Target, a neuropeptide from the stink bug subfamily Pentatominae (possibly just one domain of it): MFQGLSRKNMTFIERLELEFAQNYLKIHELIEKWQDTLERSRPSNLRFLDNLTTTLEYASTLLYGDLTDFKKMLDSYVAPPDGEQDVQLDALVSIWESIQPHVRVVEAAFQNIYKLL

Starting binder, a nanobody of 118 residues: QVQLVQSGGGLVQAGGSLRLSCAASVRTFFFYKMGWYRQAPGKQRELVADIKSGGRANYADSGKGRFTISRDNAKNTVYLQMNRLKPEDTAVYYCHAKGFSRGGGEAWGQGTQVTVSS

A model of the two together, with the target as the first chain:
């Protein structure tokens, strides 16, 4: 009786919305953890990470821009009439797939910073 | 360098409300912990509230329950909604930004006067 809650029952657009929310939340959590680290540490104790954190700041800013642009496209989605090809969804899926390697790189970079602390 | 431009403020009667705004001139805004501080004549500058990139806020006791900090990362702007204002809230209010990297990460706004009359 609970089959209606499985991932197989979600439309592709609903799946993209869920994946977006999960990735967006994850990135913000990583950034907030770093902000917490800055509060607990003297600035001089973190000097050895200056180049890495500056590079990560740029990468994360670009990713955030990509996520924001993707969200705008996702919010503008309109399902096509029955029987028509969903060209807009195809584009959304392609763009989302191109964003995923960047999410993984940013996540890995944060993990590496936290290992060095 | 981050430039912070404040707006809002002014004179309001006790019990009234004001909304302060602070716009940042940086593309990396969402990495910044944003905050509001205040300084009354003869007193040290004190934290009022701050807010992290994901929206998690921290409030000083003096404004807790009356003040709300929020941010709009798309507009590079942070806000302080101040309700039920008291004469004790009279001060110059400063926007503050604390960044991700150590070297480039701290800036202050120009300050705005808030005056609460009885």
């Amino acid at each position: 009786m609970f089959q209606g809650l499985s991932r197989k029952n979600m439309t592709f657009i609903e799946r993209l919305e869920l994946e977006f929310a999960q990735n967006y939340l994850k990135i913000h959590e990583l950034i907030e953890k770093w902000q917490d680290t800055l509060e607990r540490s003297r600035p001089s104790n973190l000097r050895f990470l200056d180049n890495l954190t500056t590079t990560l700041e740029y990468a994360s800013t670009l990713l955030y821009g990509d996520l924001t642009d993707f969200k705008k496209m996702l919010d503008s989605y309109v399902a096509p009439p029955d029987g028509e090809q969903d060209v807009q969804l195809d584009a959304l899926v392609s763009i989302w797939e191109s964003i995923q390697p960047h999410v993984r790189v940013v996540e890995a970079a944060f993990q590496n910073i936290y290992k060095l602390l | 360098q981050v430039q912070l431009v404040q707006s809002g403020g002014g004179l309001v009667q006790a019990g009234g409300s004001l909304r302060l705004s602070c716009a940042a001139s940086v593309r990396t805004f969402f990495f910044y912990k944003m905050g509001w501080y205040r300084q009354a004549p003869g007193k040290q500058r004190e934290l009022v509230a701050d807010i992290k990139s994901g929206g998690r806020a921290n409030y000083a006791d003096s404004g807790k329950g009356r003040f709300t900090i929020s941010r709009d990362n798309a507009k590079n702007t942070v806000y302080l909604q101040m309700n039920r204002l008291k004469p004790e809230d009279t001060a110059v209010y400063y926007c503050h930004a604390k960044g991700f990297s150590r070297g480039g990460g701290e800036a202050w706004g120009q300050g705005t006067q808030v005056t609460v009359s009885s």

Residues are numbered sequentially along each chain, not by an antibody scheme. All structures and effects described here are computed predictions and may not reflect real binding.

The nanobody starts out on a largely helical surface, using all three CDR loops. In CDR1, F30 lies against the target's H28, I31 and Y64, and F31 against I31, E57, S60 and T61. In CDR2, K52 and R56 face an acidic stretch made of the target's E32, D36 and E39, which K33 of CDR1 also reaches. In CDR3, F100 rests among the target's W34, T53, L56, E57 and F110, while R102 pairs with its D50. Each round mutates the best design so far, called the reference, and is compared with it.

## Round 1: R56G

Summary for R56G: a predicted setback. In the reference, R56 of CDR2 forms salt bridges with the target's E32 and D36. Glycine has no side chain to offer these carboxylates and also makes the loop more flexible. The variant cannot be placed reliably on the target, so the lost charge pairing is a likely cause rather than a demonstrated one. The starting design remains the reference.

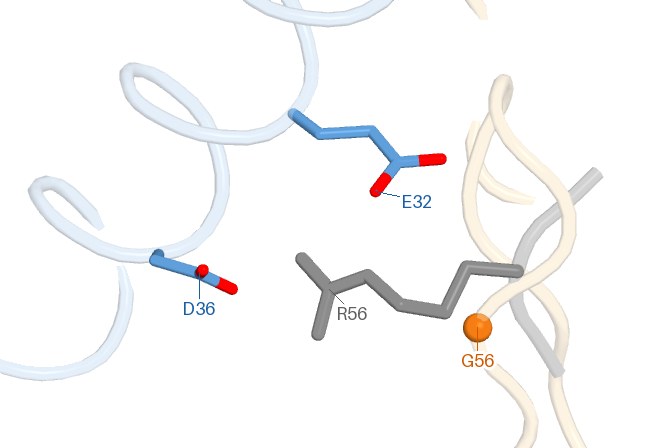
R56G beside the target's E32 and D36, with the old side chain in gray, the new residue in orange and target residues in blue. Dashes in these pictures mark polar contacts in a single prediction; some don't hold up in repeat predictions, and the text doesn't count them.

## Round 2: F31L/S53E

Model output for F31L/S53E: impaired binding to the target. The binder's F31 covers the target's I31, E57, S60 and T61, and the backbones of both F31 and S53 hydrogen-bond to its Q35. Leucine shrinks the CDR1 side chain, while glutamate brings a negative charge to a loop facing acidic residues. With no dependable pose and both changes made together, neither can be singled out. The pair is dropped.

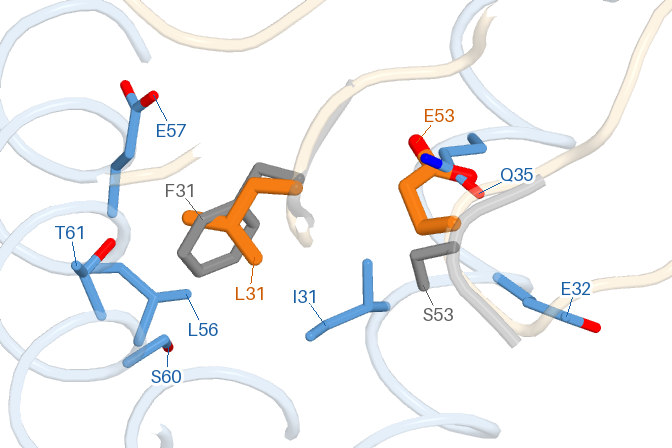
F31L/S53E laid onto the reference pose, near the target's I31, E32, Q35, E57, S60 and T61.

## Round 3: R27Y

R27Y is predicted to render the binder more potent at binding the target. R27, in CDR1, has no lasting contact with the target, whereas tyrosine just brushes the target's T61. A neutral, stiffer side chain may suit this edge of the site better than a long, charged one, although so light a touch hardly explains the gain. The Y27 design becomes the reference.

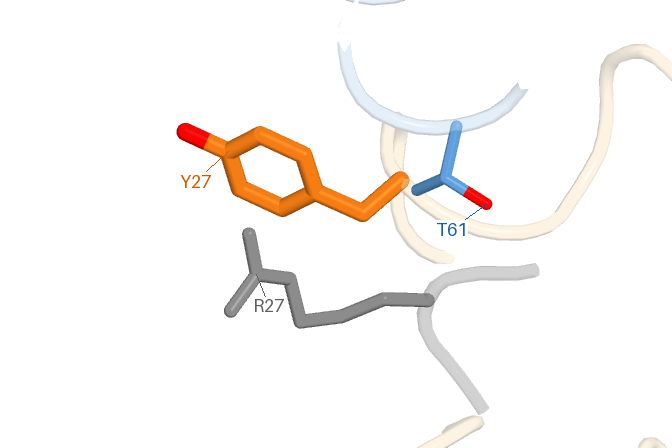
R27Y next to the target's T61.

## Round 4: R56Y

Summary for R56Y: a large predicted setback. The binder's R56 lies along the target's E32 and pairs its charge with E32 and D36. Tyrosine offers bulk and a hydroxyl but no charge, and the modelled complex becomes uncertain. Since both a tiny and a large neutral replacement fare poorly, the positive charge is probably what matters. R56 stays.

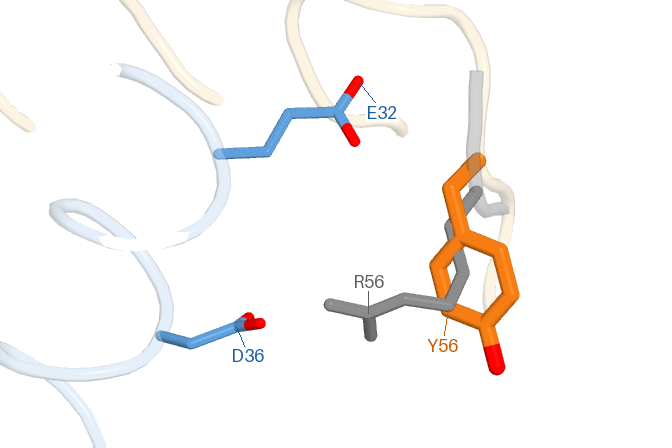
R56Y with the target's E32 and D36.

## Round 5: Y27F

Model output for Y27F: severely impaired binding to the target. The mutation removes only the hydroxyl from a CDR1 residue that grazes the target's T61, yet no trustworthy pose emerges. A wholly nonpolar ring may be unwelcome here, but the reference contacts do not account for so large a drop. Y27 is kept.

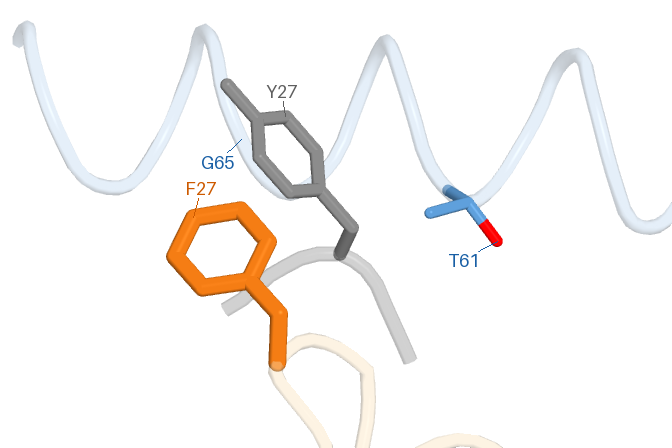
Y27F near the target's T61 and G65.

## Round 6: G55K

G55K is expected to render the binder less potent at binding the target. G55 sits in the CDR2 turn, in faint contact with the target's E32. Lysine might seem a natural partner for this acidic region, but the variant finds no settled position on it. Glycine can adopt backbone angles that strain other residues, so the turn may depend on it. The reference is unchanged.

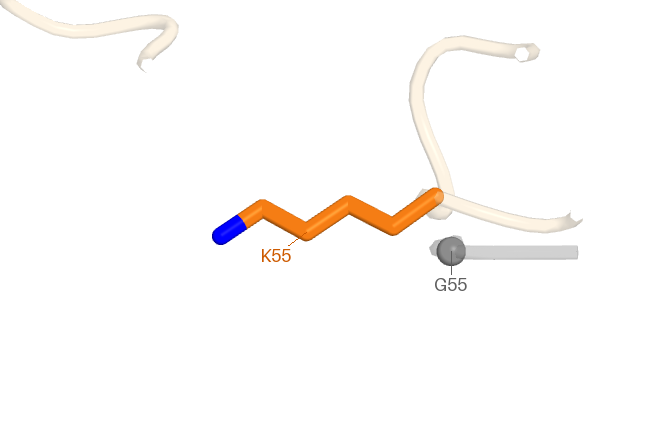
G55K, with no target residue close enough to be drawn.

## Round 7: F29W/F30N

Summary for F29W/F30N: a major setback in predicted binding. In CDR1, F29 makes no consistent target contact, while F30 now nestles against the target's Y24, H28 and Y64. Asparagine gives up the broad ring that suits these aromatic neighbours, and tryptophan may disturb the loop itself. Either could explain why the binding mode becomes unclear. Both phenylalanines stay.

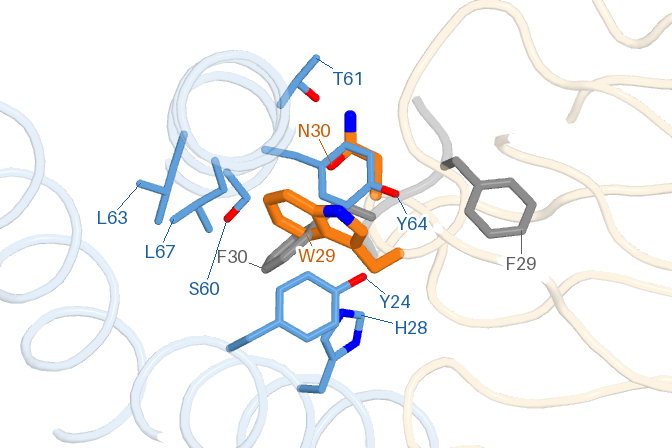
F29W/F30N laid onto the reference pose, near the target's Y24, H28, T61 and Y64.

## Round 8: Y27N

Model output for Y27N: essentially unaltered binding to the target. Asparagine loses the light touch on the target's T61. Over in CDR2, the backbone of G55 gains a hydrogen bond to the target's E32, while R56 no longer lies as closely along that residue. The ring at position 27 thus seems dispensable in this design. Tyrosine and asparagine are both neutral with a polar tip, which may be what sets them apart from arginine and phenylalanine. The reference keeps Y27.

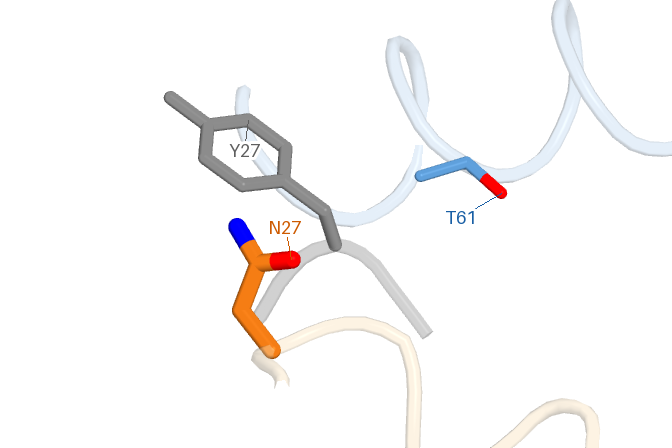
Y27N beside the target's T61.

## Round 9: K52N/F100V

K52N/F100V is predicted to render the binder far less potent at binding the target. K52 of CDR2 stretches across the target's E32 and Q35 and forms salt bridges with D36 and E39. F100 of CDR3 sits against the target's W34, L56, E57 and F110. The mutations remove a well-placed charge and shorten a hydrophobic anchor at once, and no reliable pose remains to separate their effects. Neither is carried forward.

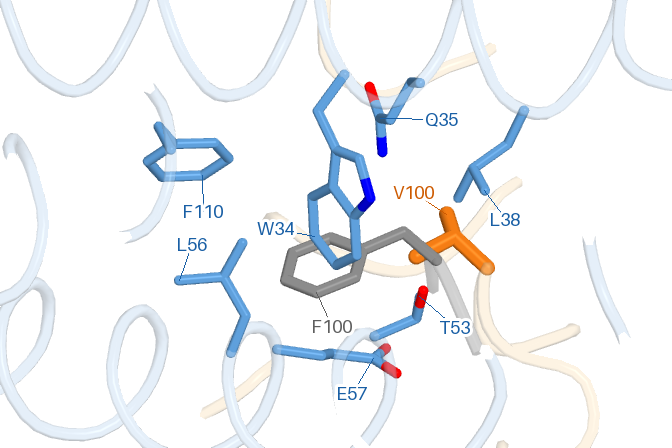
F100V among the target's W34, L38, L56, E57 and F110.

## Round 10: F31L

Summary for F31L: a large predicted improvement. The binder's F31 contacts the target's I31, S60 and T61. Leucine keeps I31 and the backbone hydrogen bond to Q35, but trades S60 and T61 for E57. Its neighbour F30 takes up the contact with T61. The binder's S53 gains a hydrogen bond to Q35 and loses its backbone bond to H28, and S101 loses a bond to E57.

A smaller side chain that is still hydrophobic probably lets CDR1 settle more snugly. This result casts suspicion on S53E in round 2, although that variant also had R27. The design with Y27 and L31 is the new reference.

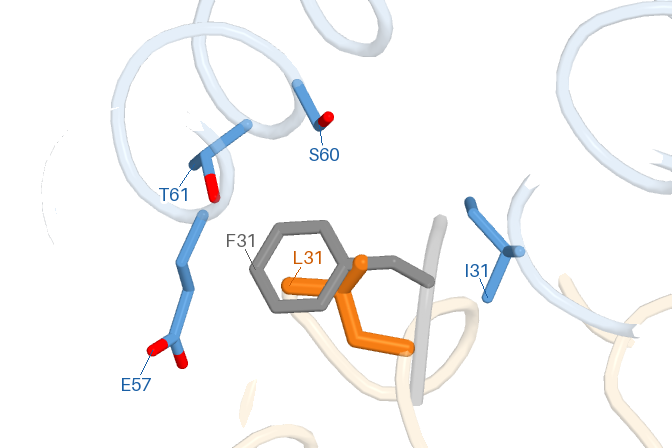
F31L with the target's I31, E57, S60 and T61.

## Round 11: R56Q/F100A

Model output for R56Q/F100A: greatly impaired binding to the target. Glutamine can form hydrogen bonds but cannot reproduce the salt bridges from the binder's R56 to the target's E32 and D36. Alanine removes the CDR3 ring that meets the target's W34, T53, L56, E57 and F110. The complex is too uncertain to inspect, and the loss cannot be divided between the mutations. Both are discarded.

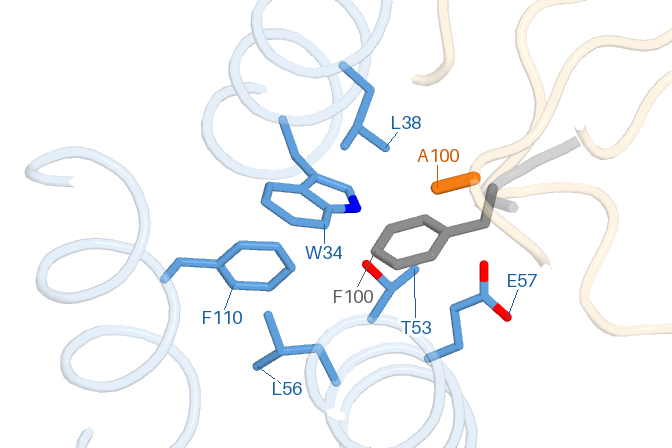
F100A facing the target's W34, T53, L56, E57 and F110.

## Round 12: R102N

R102N renders the binder less potent at binding the target, according to the prediction. R102 of CDR3 runs along the target's L46, R47 and D50 and forms a salt bridge with D50, despite the like charge of R47 nearby. Asparagine leaves only a backbone hydrogen bond to D50. The binder's F100 also loses its backbone bond to the target's W34 and its contact with F110. Arginine's reach and charge appear to outweigh any repulsion from R47, and it stays.

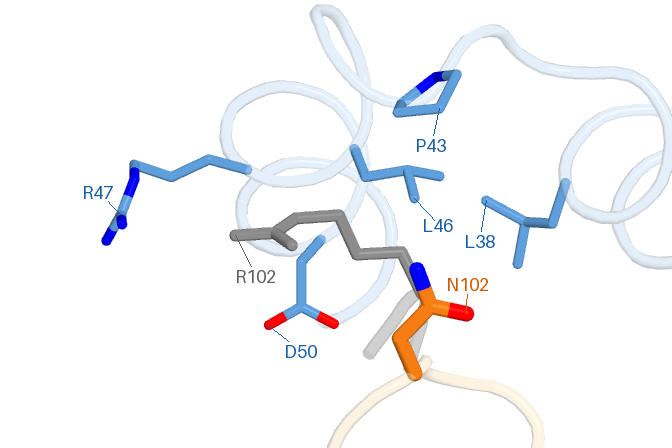
R102N near the target's L46, R47 and D50.

## Round 13: R102H

Summary for R102H: an expected setback. Histidine still touches the target's L46 and D50, but an ordinary hydrogen bond to D50 replaces the salt bridge, and the contact with R47 disappears. Again the binder's F100 loses its backbone bond to W34. Histidine is shorter than arginine and mostly uncharged at neutral pH, so both replacements suggest that a long cation holds CDR3 in place best. R102 is retained.

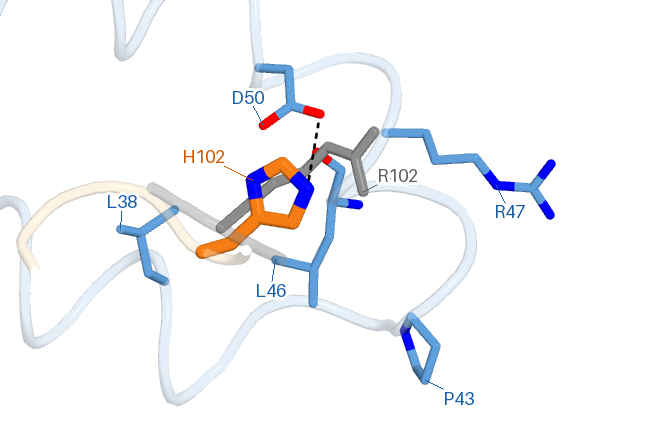
R102H near the target's L46, R47 and D50.

## Round 14: Y27S/S53K

Model output for Y27S/S53K: strongly impaired binding to the target. In this reference, the binder's Y27 rests on the target's T61, while S53 tucks against I31 and hydrogen-bonds to Q35 through both backbone and side chain. Serine at position 27 gives up the ring, and lysine at 53 may be too long for the space. No credible pose is found, and neither mutation is tested alone. The reference stands.

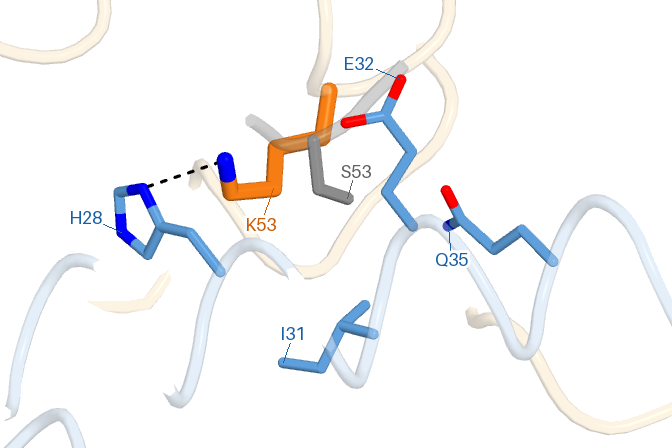
S53K among the target's H28, I31, E32 and Q35.

## Round 15: G54A/F100Y

G54A/F100Y is predicted to render the binder more potent at binding the target. In CDR2, alanine keeps the backbone hydrogen bond to the target's E32 and adds close contact with H28, E29 and E32. In CDR3, tyrosine leaves the hydrophobic site around W34, L56 and F110 to lie against Q35, L38 and E39, hydrogen-bonding to E39. Elsewhere, the binder's F30 and framework residue N73 gain contact with H28, S101 regains its bond to E57, and R102 draws away from L46 and R47.

The new methyl group plausibly fills a small gap, and the new hydroxyl finds a polar partner, but the gain belongs to the pair. Both mutations join Y27 and L31 in the reference.

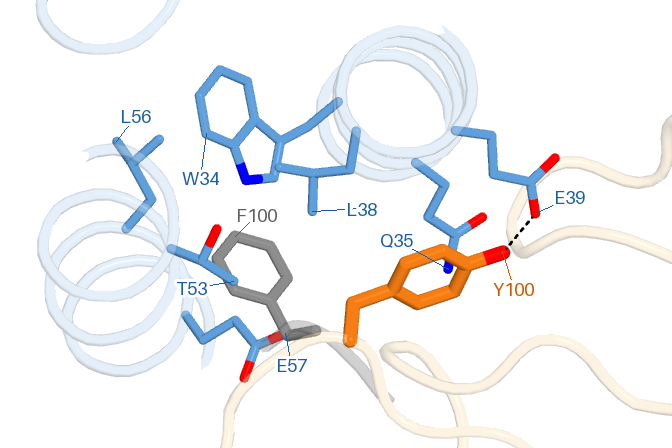
F100Y with the target's W34, Q35, L38, E39 and L56.

## Round 16: Y32F

Summary for Y32F: a neutral change in predicted binding. With or without its hydroxyl, this CDR1 residue only skims the target's Q35, so the group seems to contribute little to the interface. Y32 stays.

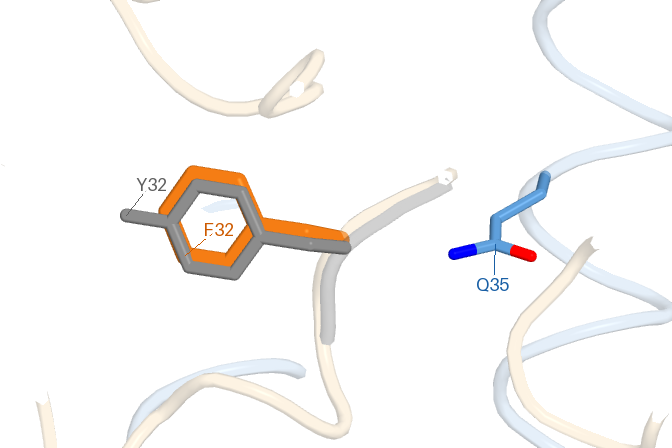
Y32F next to the target's Q35.

## Round 17: L31N

Model output for L31N: impaired binding to the target. Asparagine preserves the backbone hydrogen bond to the target's Q35 and the contact with E57, but loses I31. It is close to leucine in size, so the result suggests that this CDR1 position needs a nonpolar surface to meet the target's isoleucine. L31 is kept.

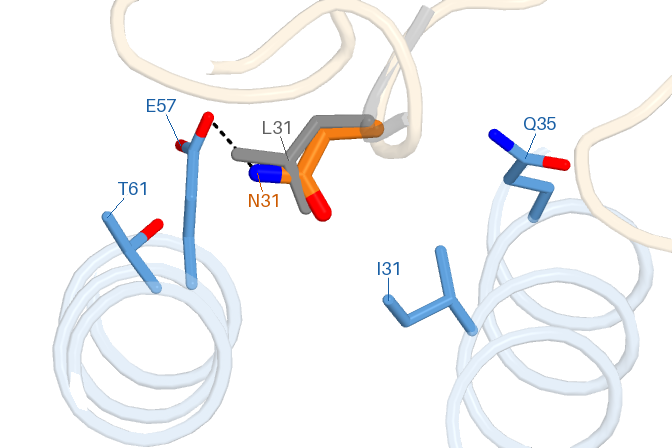
L31N with the target's I31, Q35, E57 and T61.

## Round 18: L31A/A54V

L31A/A54V is expected to render the binder much less potent at binding the target. Alanine at binder position 31 is probably too short to meet the target's I31 and E57 as leucine does. Valine at 54 adds a branched side chain where alanine already fits closely against the target's H28, E29 and E32. A cavity, crowding or both may be responsible, but the pose is too doubtful to tell. The reference holds.

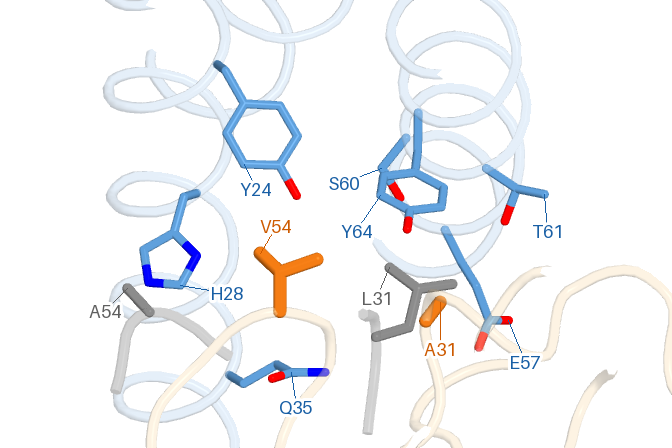
L31A/A54V near the target's H28, Q35, E57, S60 and T61.

## Round 19: Y27R/L31F

Summary for Y27R/L31F: a predicted setback. This pair restores the starting CDR1. In the current reference, Y27 has a substantial role, lying against the target's T61, Y64 and G65 and hydrogen-bonding to T68 and the backbone of Y64 and G65. Arginine keeps none of this. F31 spreads over I31, W34, T53, E57 and S60, while the binder's F30 loses H28. The wider reach of F31 does not rescue the pair, in keeping with the separate gains from R27Y and F31L. Both reversions are dropped.

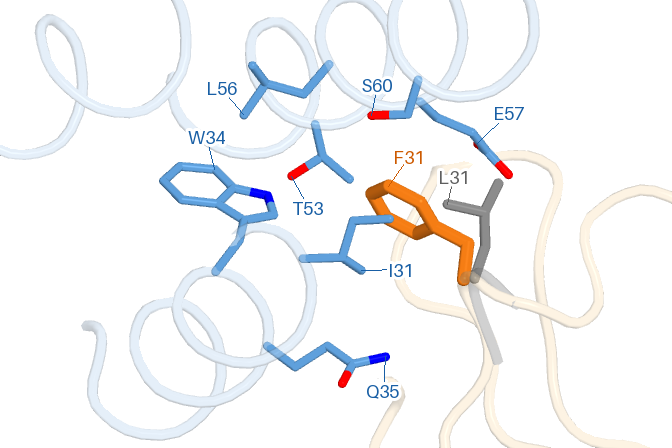
L31F among the target's I31, W34, T53, E57 and S60.

## The final design

The best design overall comes from round 15 and carries R27Y/F31L/G54A/F100Y. It is predicted to bind far better than the starting nanobody, and its interface is modelled with confidence.

Final sequence: QVQLVQSGGGLVQAGGSLRLSCAASVYTFFLYKMGWYRQAPGKQRELVADIKSAGRANYADSGKGRFTISRDNAKNTVYLQMNRLKPEDTAVYYCHAKGYSRGGGEAWGQGTQVTVSS

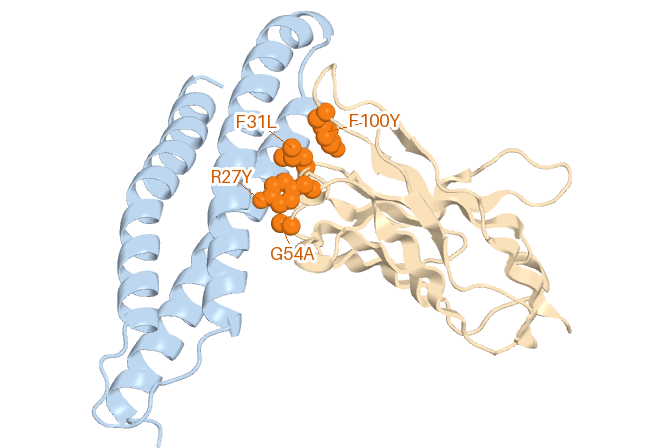
The whole final complex, with the target in pale blue, the binder in pale orange and the side chains that differ from the start as orange spheres.

## What this target wants

The predictions favor long, positive side chains opposite the target's acidic residues. The binder's K52 and R56, supported by K33, serve E32, D36 and E39, while R102 serves D50. The evidence is most direct at 56 and 102, where every single replacement lowers predicted binding. Extra charge is no general remedy, as G55K shows.

In CDR1, the predictions favor a medium-sized hydrophobic residue at 31, with leucine ahead of both phenylalanine and asparagine against the target's I31. The ring of F30 spans H28 to Y64 and appears worth keeping, though it is never changed alone. Position 27 prefers a neutral side chain with a polar tip, and tyrosine there ultimately reaches Y64, G65 and T68.

The CDR2 turn is modelled best with small residues, S53, A54 and G55, close to the target's Q35 and E32. At position 100, the favored design has a tyrosine bonded to E39, a gain seen only together with A54. The changes to avoid, on these predictions, are neutralizing R56 or R102, placing phenylalanine at 27 or a polar residue at 31 and, less certainly, crowding the CDR2 turn or shrinking the aromatic residues at 30 and 100.